# Side-chain replacements in a minibinder against a HicB-like antitoxin domain-containing protein

Target, HicB-like antitoxin of toxin-antitoxin system domain-containing protein: MEVLGICYSFTMKVLNYTVYLQKAPDGGYVVSAPALAGCVTQGESRQEALEMIKDAISVYIASLKKHGENIPTDTAEIEKVSVSV

Starting binder: MREELVELVRELEREARRPRLDIPRIKRILSRMIPIVEDYARENGREDIKQQIYTLDEYFDQYDDAGLLRRALKWTVKLLKRELGQ

Folding the sequences together gives this model.
């Protein structure tokens, strides 16, 4: 039983981020992660946009680590409110 | 500085349109852009713009998939053009 194999199994992390999808005027989707400033991408479909933002978040976090910056935690909450106009 | 950044964004846009990506050339353009974008972001309070260029640079460090790299490049160029009124 290798110690390194056990350490990797016990230390694997999954980070969760809220993402915001917006239908673009040109028929695709723009998706962003509010906790990660500037983390925005797009896809031609909802599924593609979600796959693209996952890649973008991974790269963003790798860049934060490379630059010695803290990794923001996801504090976003989504609420709908009603207003009279 | 703004004029130099606009020209570098136009250079990136031209590279994004080539039939095959010239990865070393794109990396050289990014190396010139990064300090300029850092100054621009600091002066304008735009951490998001700084992180956008860092993310693009990291894509070109981590991946060699031309389709993925081209998509990331085109998207970042689009964002920067809108930022600069281009």
């Amino acid at each position: 039983m290798e110690v390194l194999g056990i350490c990797y199994s016990f230390t694997m992390k999954v980070l969760n981020y809220t993402v915001y999808l917006q239908k673009a005027p040109d028929g695709g989707y723009v998706v962003s992660a509010p906790a990660l400033a500037g983390c925005v991408t797009q896809g031609e479909s909802r599924q593609e946009a979600l796959e693209m933002i996952k890649d973008a978040i991974s790269v963003y976090i790798a860049s934060l680590k490379k630059h010695g910056e803290n990794i923001p935690t996801d504090t976003a909450e989504i609420e709908k409110v009603s207003v009279s106009v | 500085m703004r004029e130099e950044l606009v020209e570098l964004v136009r250079e990136l846009e031209r590279e994004a349109r080539r039939p095959r990506l010239d990865i070393p050339r794109i990396k050289r353009i990014l190396s010139r852009m990064i300090p300029i974008v850092e100054d621009y972001a600091r002066e304008n309070g735009r951490e998001d713009i700084k992180q956008q260029i860092y993310t693009l640079d990291e894509y070109f460090d981590q991946y060699d998939d031309a389709g993925l790299l081209r998509r990331a490049l085109k998207w970042t160029v689009k964002l920067l053009k809108r930022e600069l009124g281009q």

All structures and effects on binding were computed, and none was measured.

## Tyrosine 54 to aspartate

Tyr54, in the binder's third helix, lay against target His67. With aspartate there, predicted binding was much weaker, and the starting design remained the incumbent. No reliable complex was modelled. Aspartate probably reached His67 poorly and brought an unfavorable charge near target Glu69.

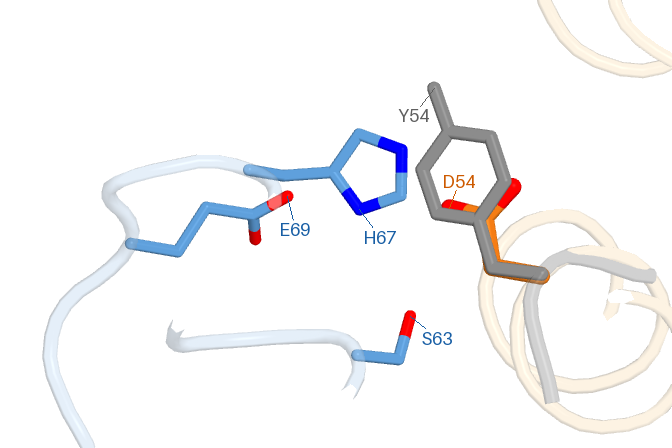
Tyrosine 54 to aspartate near target Ser63, His67 and Glu69, with the old side chain gray, the new one orange and target residues blue. Here and below, any dashes link polar atoms that lie close in one sampled model; the text counts only contacts that most of the models share.

## Leucine 68 to serine

Leu68, in the binder's fourth helix, rested on target Met52. Serine was expected to reduce affinity sharply and was discarded. The binder could not be placed with confidence, perhaps because a small polar side chain left the methionine uncovered.

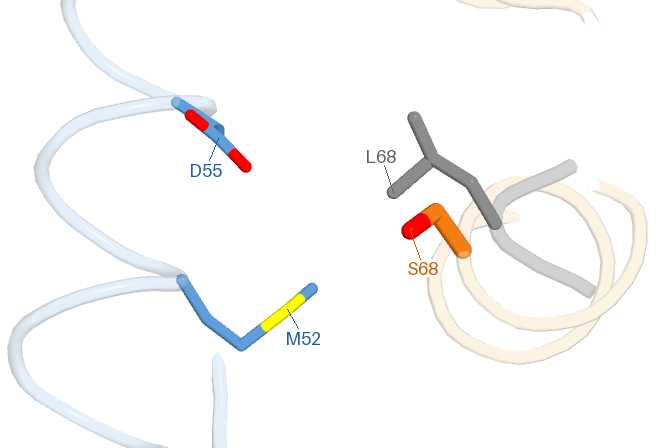
Leucine 68 to serine near target Met52 and Asp55.

## Leucine 68 to phenylalanine

The same leucine, bordering target Met52, was exchanged for phenylalanine. Predicted affinity decreased steeply, and leucine stayed. The binding geometry became uncertain, suggesting that hydrophobicity alone was insufficient here.

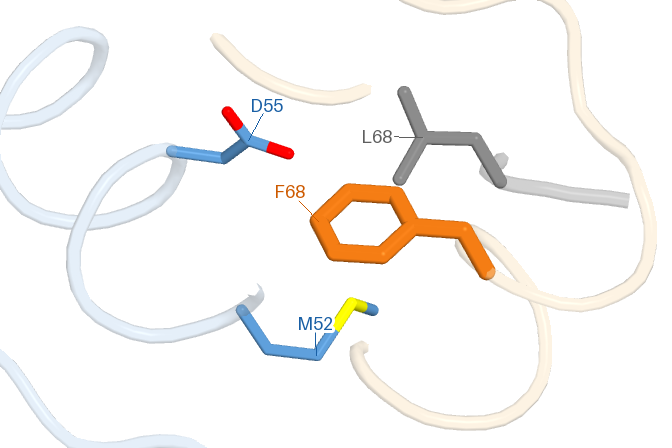
Leucine 68 to phenylalanine beside target Met52 and Asp55.

## Aspartate 48 to glutamate, glutamate 58 to aspartate, tyrosine 59 to lysine

In the binder's third helix, Asp48 touched target Ala37. Glu58 lay across target Val59, Ala62 and Ser63 and formed a salt bridge with Lys66. Binder Tyr59 contacted target Val59 and hydrogen-bonded to the Ala56 backbone.

Predicted binding was far weaker after the three replacements, and none was kept. No dependable complex emerged. Shortening residue 58 or placing a charge by target Val59 could have contributed, but the effects were not separable.

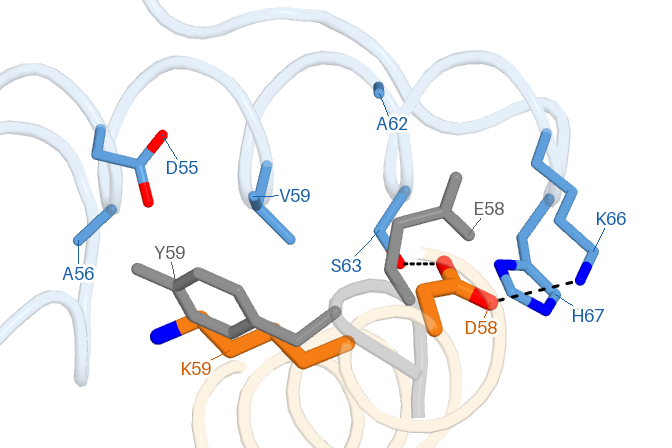
Glutamate 58 to aspartate and tyrosine 59 to lysine, with target residues including Ala56, Val59 and Lys66.

## Tyrosine 54 to arginine

Binder Tyr54, the neighbor of target His67, was replaced with arginine. Predicted affinity increased, and this variant became the incumbent. Arg54 preserved the His67 contact and added a salt bridge to target Glu69, while binder Glu47 settled against target Ala37. A long side chain that covered the histidine and complemented the nearby acid plausibly helped in this background.

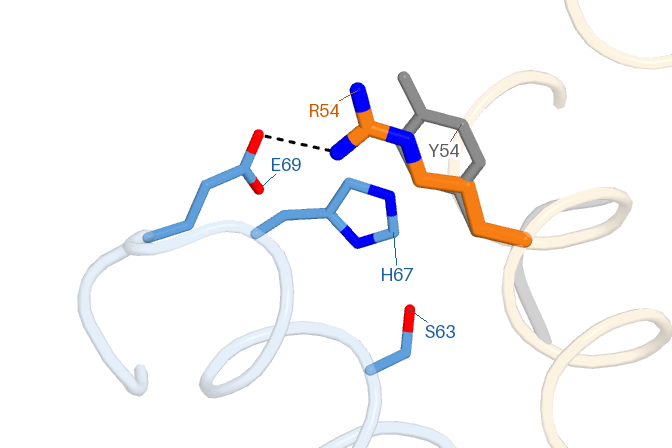
Tyrosine 54 to arginine near target Ser63, His67 and Glu69.

## Aspartate 48 to glutamate, tyrosine 63 to phenylalanine, tryptophan 75 to tyrosine

Binder Asp48 touched target Ala37, and Tyr63, in a binder loop, touched target Val59. Trp75, in the binder's fourth helix, covered target Val30 and strand residues Val40, Thr41 and Gln42, with a hydrogen bond to the Val40 backbone.

The combination was expected to reduce affinity and was set aside. Glu48 and Phe63 kept their predecessors' contacts, but Tyr75 lost Val30 and the hydrogen bond, and binder Glu47 left target Ala37. Removal of the indole was a likely cause, although it was not tested alone.

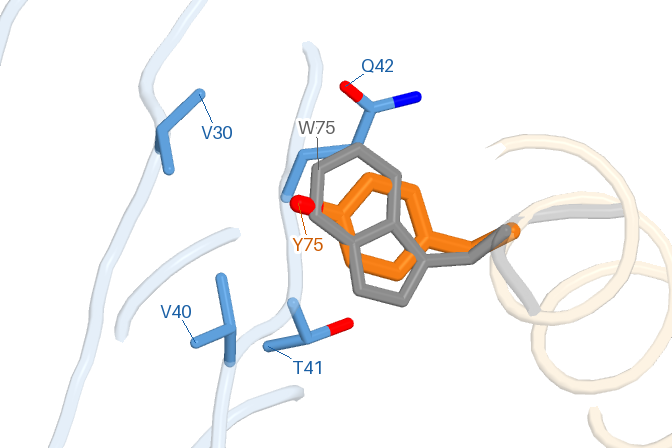
Tryptophan 75 to tyrosine with target Val30, Val40, Thr41 and Gln42.

## Glutamine 52 to histidine

Gln52, in the binder's third helix, sat against Gly38 in a target loop. Histidine gave weaker predicted binding and was not retained. It hydrogen-bonded to the Gly38 backbone but no longer packed there, and binder Glu47 and Leu68 parted from target Ala37 and Met52, respectively. The new bond apparently did not offset the lost packing.

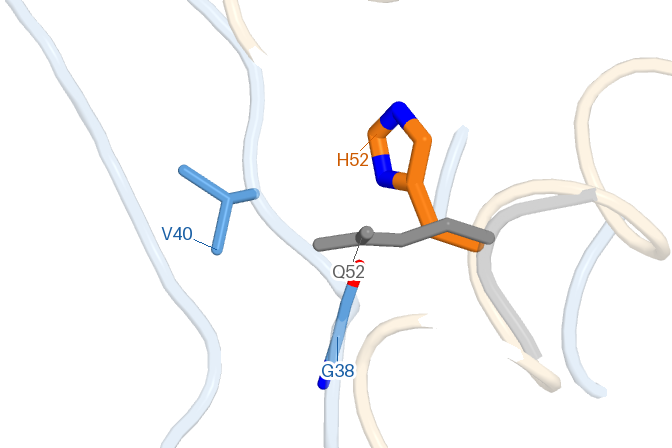
Glutamine 52 to histidine near target Gly38 and Val40.

## Aspartate 48 to glycine, glutamate 58 to arginine, tyrosine 59 to glutamate

These binder residues had contacted target Ala37 (Asp48), the helical surface from Val59 to Lys66 (Glu58), and Ala56 and Val59 (Tyr59). Predicted affinity fell heavily, leaving the incumbent unchanged. The model found no convincing arrangement. Arg58 may have repelled target Lys66, Glu59 may have repelled target Asp55, and glycine may have loosened the binder helix.

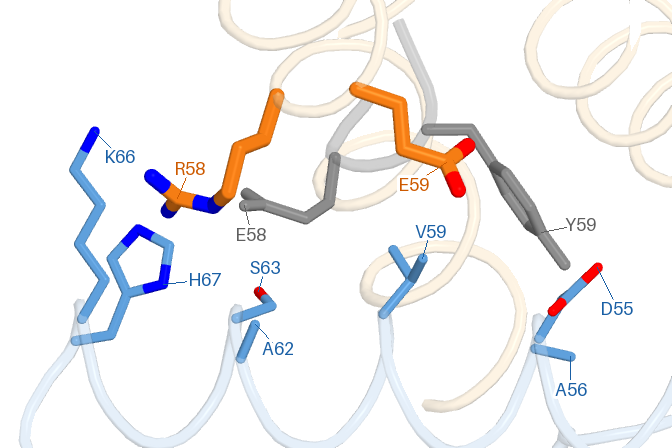
Glutamate 58 to arginine and tyrosine 59 to glutamate, with target residues including Asp55, Val59 and Lys66.

## Glutamine 51 to lysine, tyrosine 59 to lysine, arginine 71 to alanine

Binder Gln51 lay on target Tyr60 and hydrogen-bonded to Glu69, while binder Tyr59 met target Ala56 and Val59. Arg71, in the binder's fourth helix, paired with target Glu48 and leaned on Met52.

This variant was rejected, with much weaker predicted binding. Its position on the target was unresolved. Several polar and nonpolar contacts were at stake together, so no single replacement could be blamed.

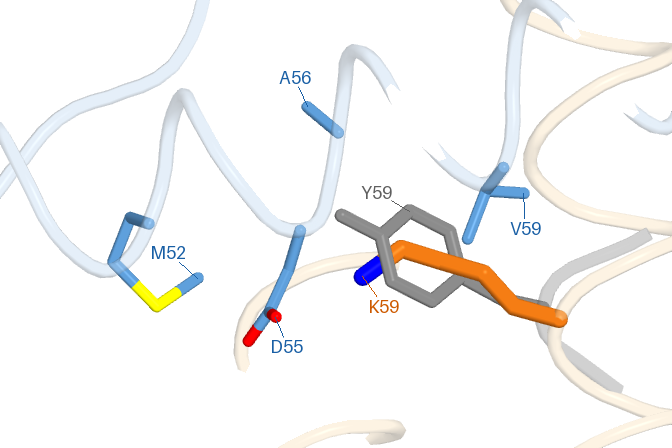
Tyrosine 59 to lysine, overlaid on the earlier design's pose, with target Met52, Asp55, Ala56 and Val59.

## Threonine 55 to valine

Thr55, in the binder's third helix, contacted target Val59. Valine was expected to enhance affinity and was carried into the new incumbent. Val55 packed against target Tyr60, and exchanging a hydroxyl for a methyl probably suited this nonpolar patch.

Other contacts shifted too. Binder Tyr59 and Tyr63 both hydrogen-bonded to target Asp55, giving up the Ala56 backbone and Val59, respectively, and binder Leu68 left target Met52.

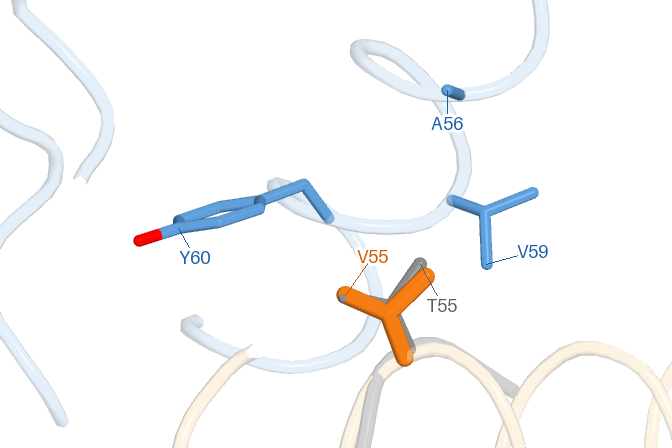
Threonine 55 to valine with target Ala56, Val59 and Tyr60.

## Lysine 50 to alanine, arginine 54 to lysine, glutamine 62 to arginine

Binder Lys50 and Arg54 both formed salt bridges with target Glu69, and Arg54 also covered His67. Binder Gln62, in the third helix, only grazed target Val59 and Ala62.

Predicted affinity decreased greatly, and the incumbent stood. Ala50 made no lasting contact, Lys54 kept Glu69 but lost His67, and Arg62 hydrogen-bonded to the target's Ser58 backbone. Reduced contact around His67 and Glu69 may have mattered, though the replacements were not isolated.

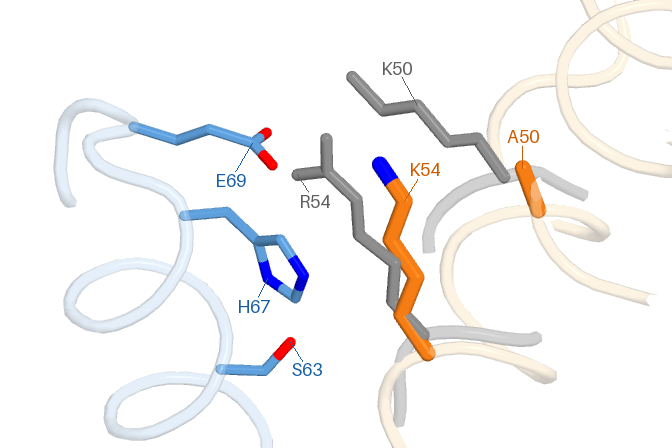
Arginine 54 to lysine and lysine 50 to alanine near target Ser63, His67 and Glu69.

## Tyrosine 59 to methionine

Binder Tyr59 now hydrogen-bonded to target Asp55 and rested on Val59. Predicted binding was far weaker with methionine, so tyrosine was kept. Met59 still touched Val59 but lacked the hydrogen bond. Binder Glu58 also lost target Ala62 and Ser63, and binder Asp61 lost its salt bridge to Lys66. The rigid phenol may have helped seat this stretch of helix.

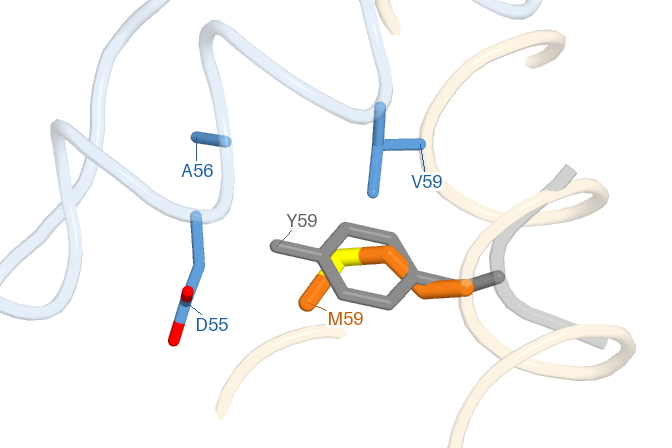
Tyrosine 59 to methionine with target Asp55, Ala56 and Val59.

## Glutamine 62 to methionine, leucine 68 to tyrosine, glutamate 83 to glycine

Binder Gln62 skimmed target Val59 and Ala62, while Leu68 and Glu83, in the binder's fourth helix, had no persistent target contacts. Together the replacements gave stronger predicted binding, and all entered the incumbent.

Met62 packed on target Val59, as binder Val55 now did too. Tyr68 reached target Met52 and hydrogen-bonded to Asp55, a bond that binder Tyr59 relinquished. Gly83 stayed clear of the target. Fuller coverage of Val59 and a hydroxyl that phenylalanine had lacked at position 68 were both plausible contributors, but neither was tested separately.

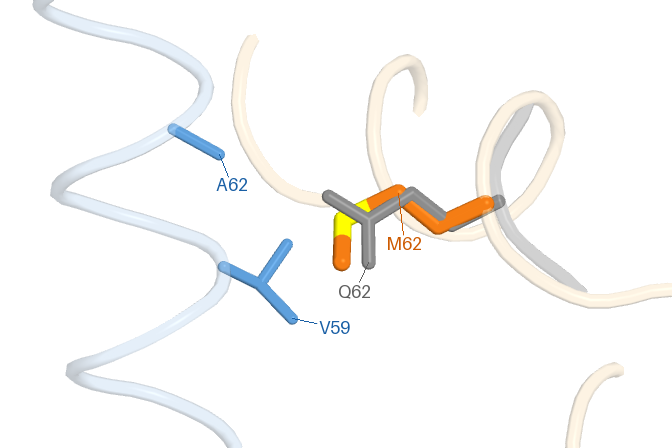
Glutamine 62 to methionine beside target Val59 and Ala62.

## Arginine 54 to glutamine

Binder Arg54 spanned target His67 and Glu69. Glutamine left predicted affinity about the same, and arginine remained. Gln54 kept the His67 contact and hydrogen-bonded to Glu69, suggesting that a positive charge was dispensable here.

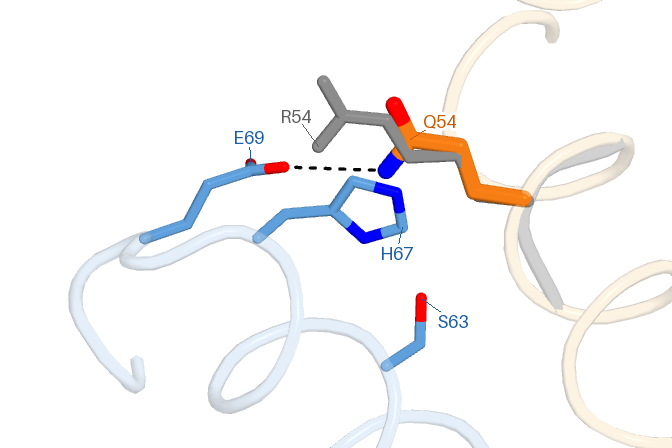
Arginine 54 to glutamine near target Ser63, His67 and Glu69.

## Arginine 54 to tyrosine

Binder Arg54, in contact with target His67 and Glu69, was returned to tyrosine. Predicted binding was essentially unchanged, as was the incumbent. Tyr54 contacted only His67, while binder Asp48 regained target Ala37 and binder Val55 lost target Val59. Arginine's earlier advantage thus seemed to depend on the surrounding sequence, for reasons the contacts did not reveal.

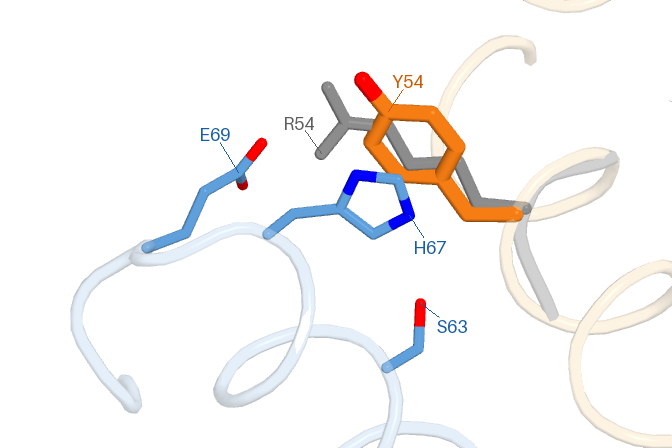
Arginine 54 to tyrosine near target Ser63, His67 and Glu69.

## Glutamine 52 to tyrosine

Binder Gln52 by now both packed on target Gly38 and hydrogen-bonded to its backbone. Tyrosine had little effect on predicted affinity and was not adopted. It kept the packing without the bond. Binder Trp75 gained target Val30, while binder Gln51 and Val55 lost Glu69 and Val59, respectively. Taken with the histidine variant, this suggested that packing on Gly38 mattered more than bonding to it.

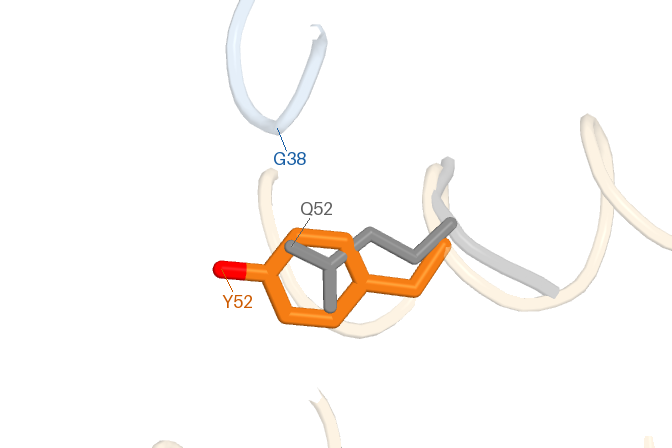
Glutamine 52 to tyrosine beside target Gly38.

## Glutamate 58 to aspartate

Binder Glu58 extended over target Val59, Ala62 and Ser63 to pair with Lys66. Aspartate alone was expected to reduce affinity substantially and was dropped. Asp58 retained the salt bridge and touched and hydrogen-bonded to Ser63, but lost Val59 and Ala62. Glutamate's extra methylene appeared to supply packing that charge could not replace.

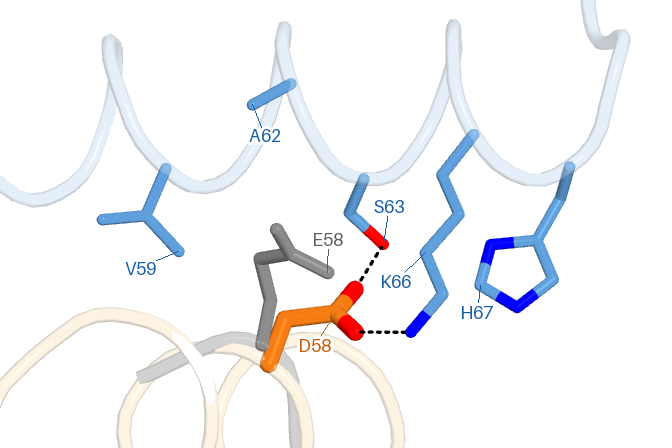
Glutamate 58 to aspartate with target Val59, Ala62, Ser63, Lys66 and His67.

## Final design and preferences of the target

The best design carried tyrosine 54 to arginine, threonine 55 to valine, glutamine 62 to methionine, leucine 68 to tyrosine and glutamate 83 to glycine. Its interface was confidently modelled, and its predicted binding was far stronger than that of the starting design.

Final binder: MREELVELVRELEREARRPRLDIPRIKRILSRMIPIVEDYARENGREDIKQQIRVLDEYFDMYDDAGYLRRALKWTVKLLKRGLGQ

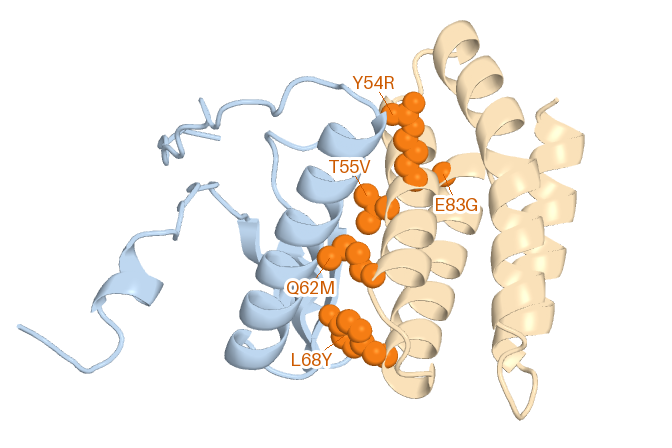
The final complex, with the target pale blue, the binder pale orange and side chains differing from the start as orange spheres.

The predictions favored nonpolar coverage of target Val59 and Tyr60, provided by binder Val55, Tyr59 and Met62. Beside this patch they favored glutamate at binder position 58, long enough to pack on the target helix while pairing with Lys66. Position 54 accepted arginine, glutamine or tyrosine, each of which reached target His67, and position 52 accepted glutamine or tyrosine against Gly38.

Other contacts were supported only by combined replacements. Binder Lys50 and Gln51 engaged target Glu69, Tyr68 bridged Met52 and Asp55, Arg71 paired with Glu48, and Trp75 covered the strand from Val40 to Gln42.

The predictions argued against aspartate at binder position 54 or 58, methionine at 59, histidine at 52, and serine or phenylalanine at 68. Charged residues at 59 were also suspect, although they appeared only alongside other replacements.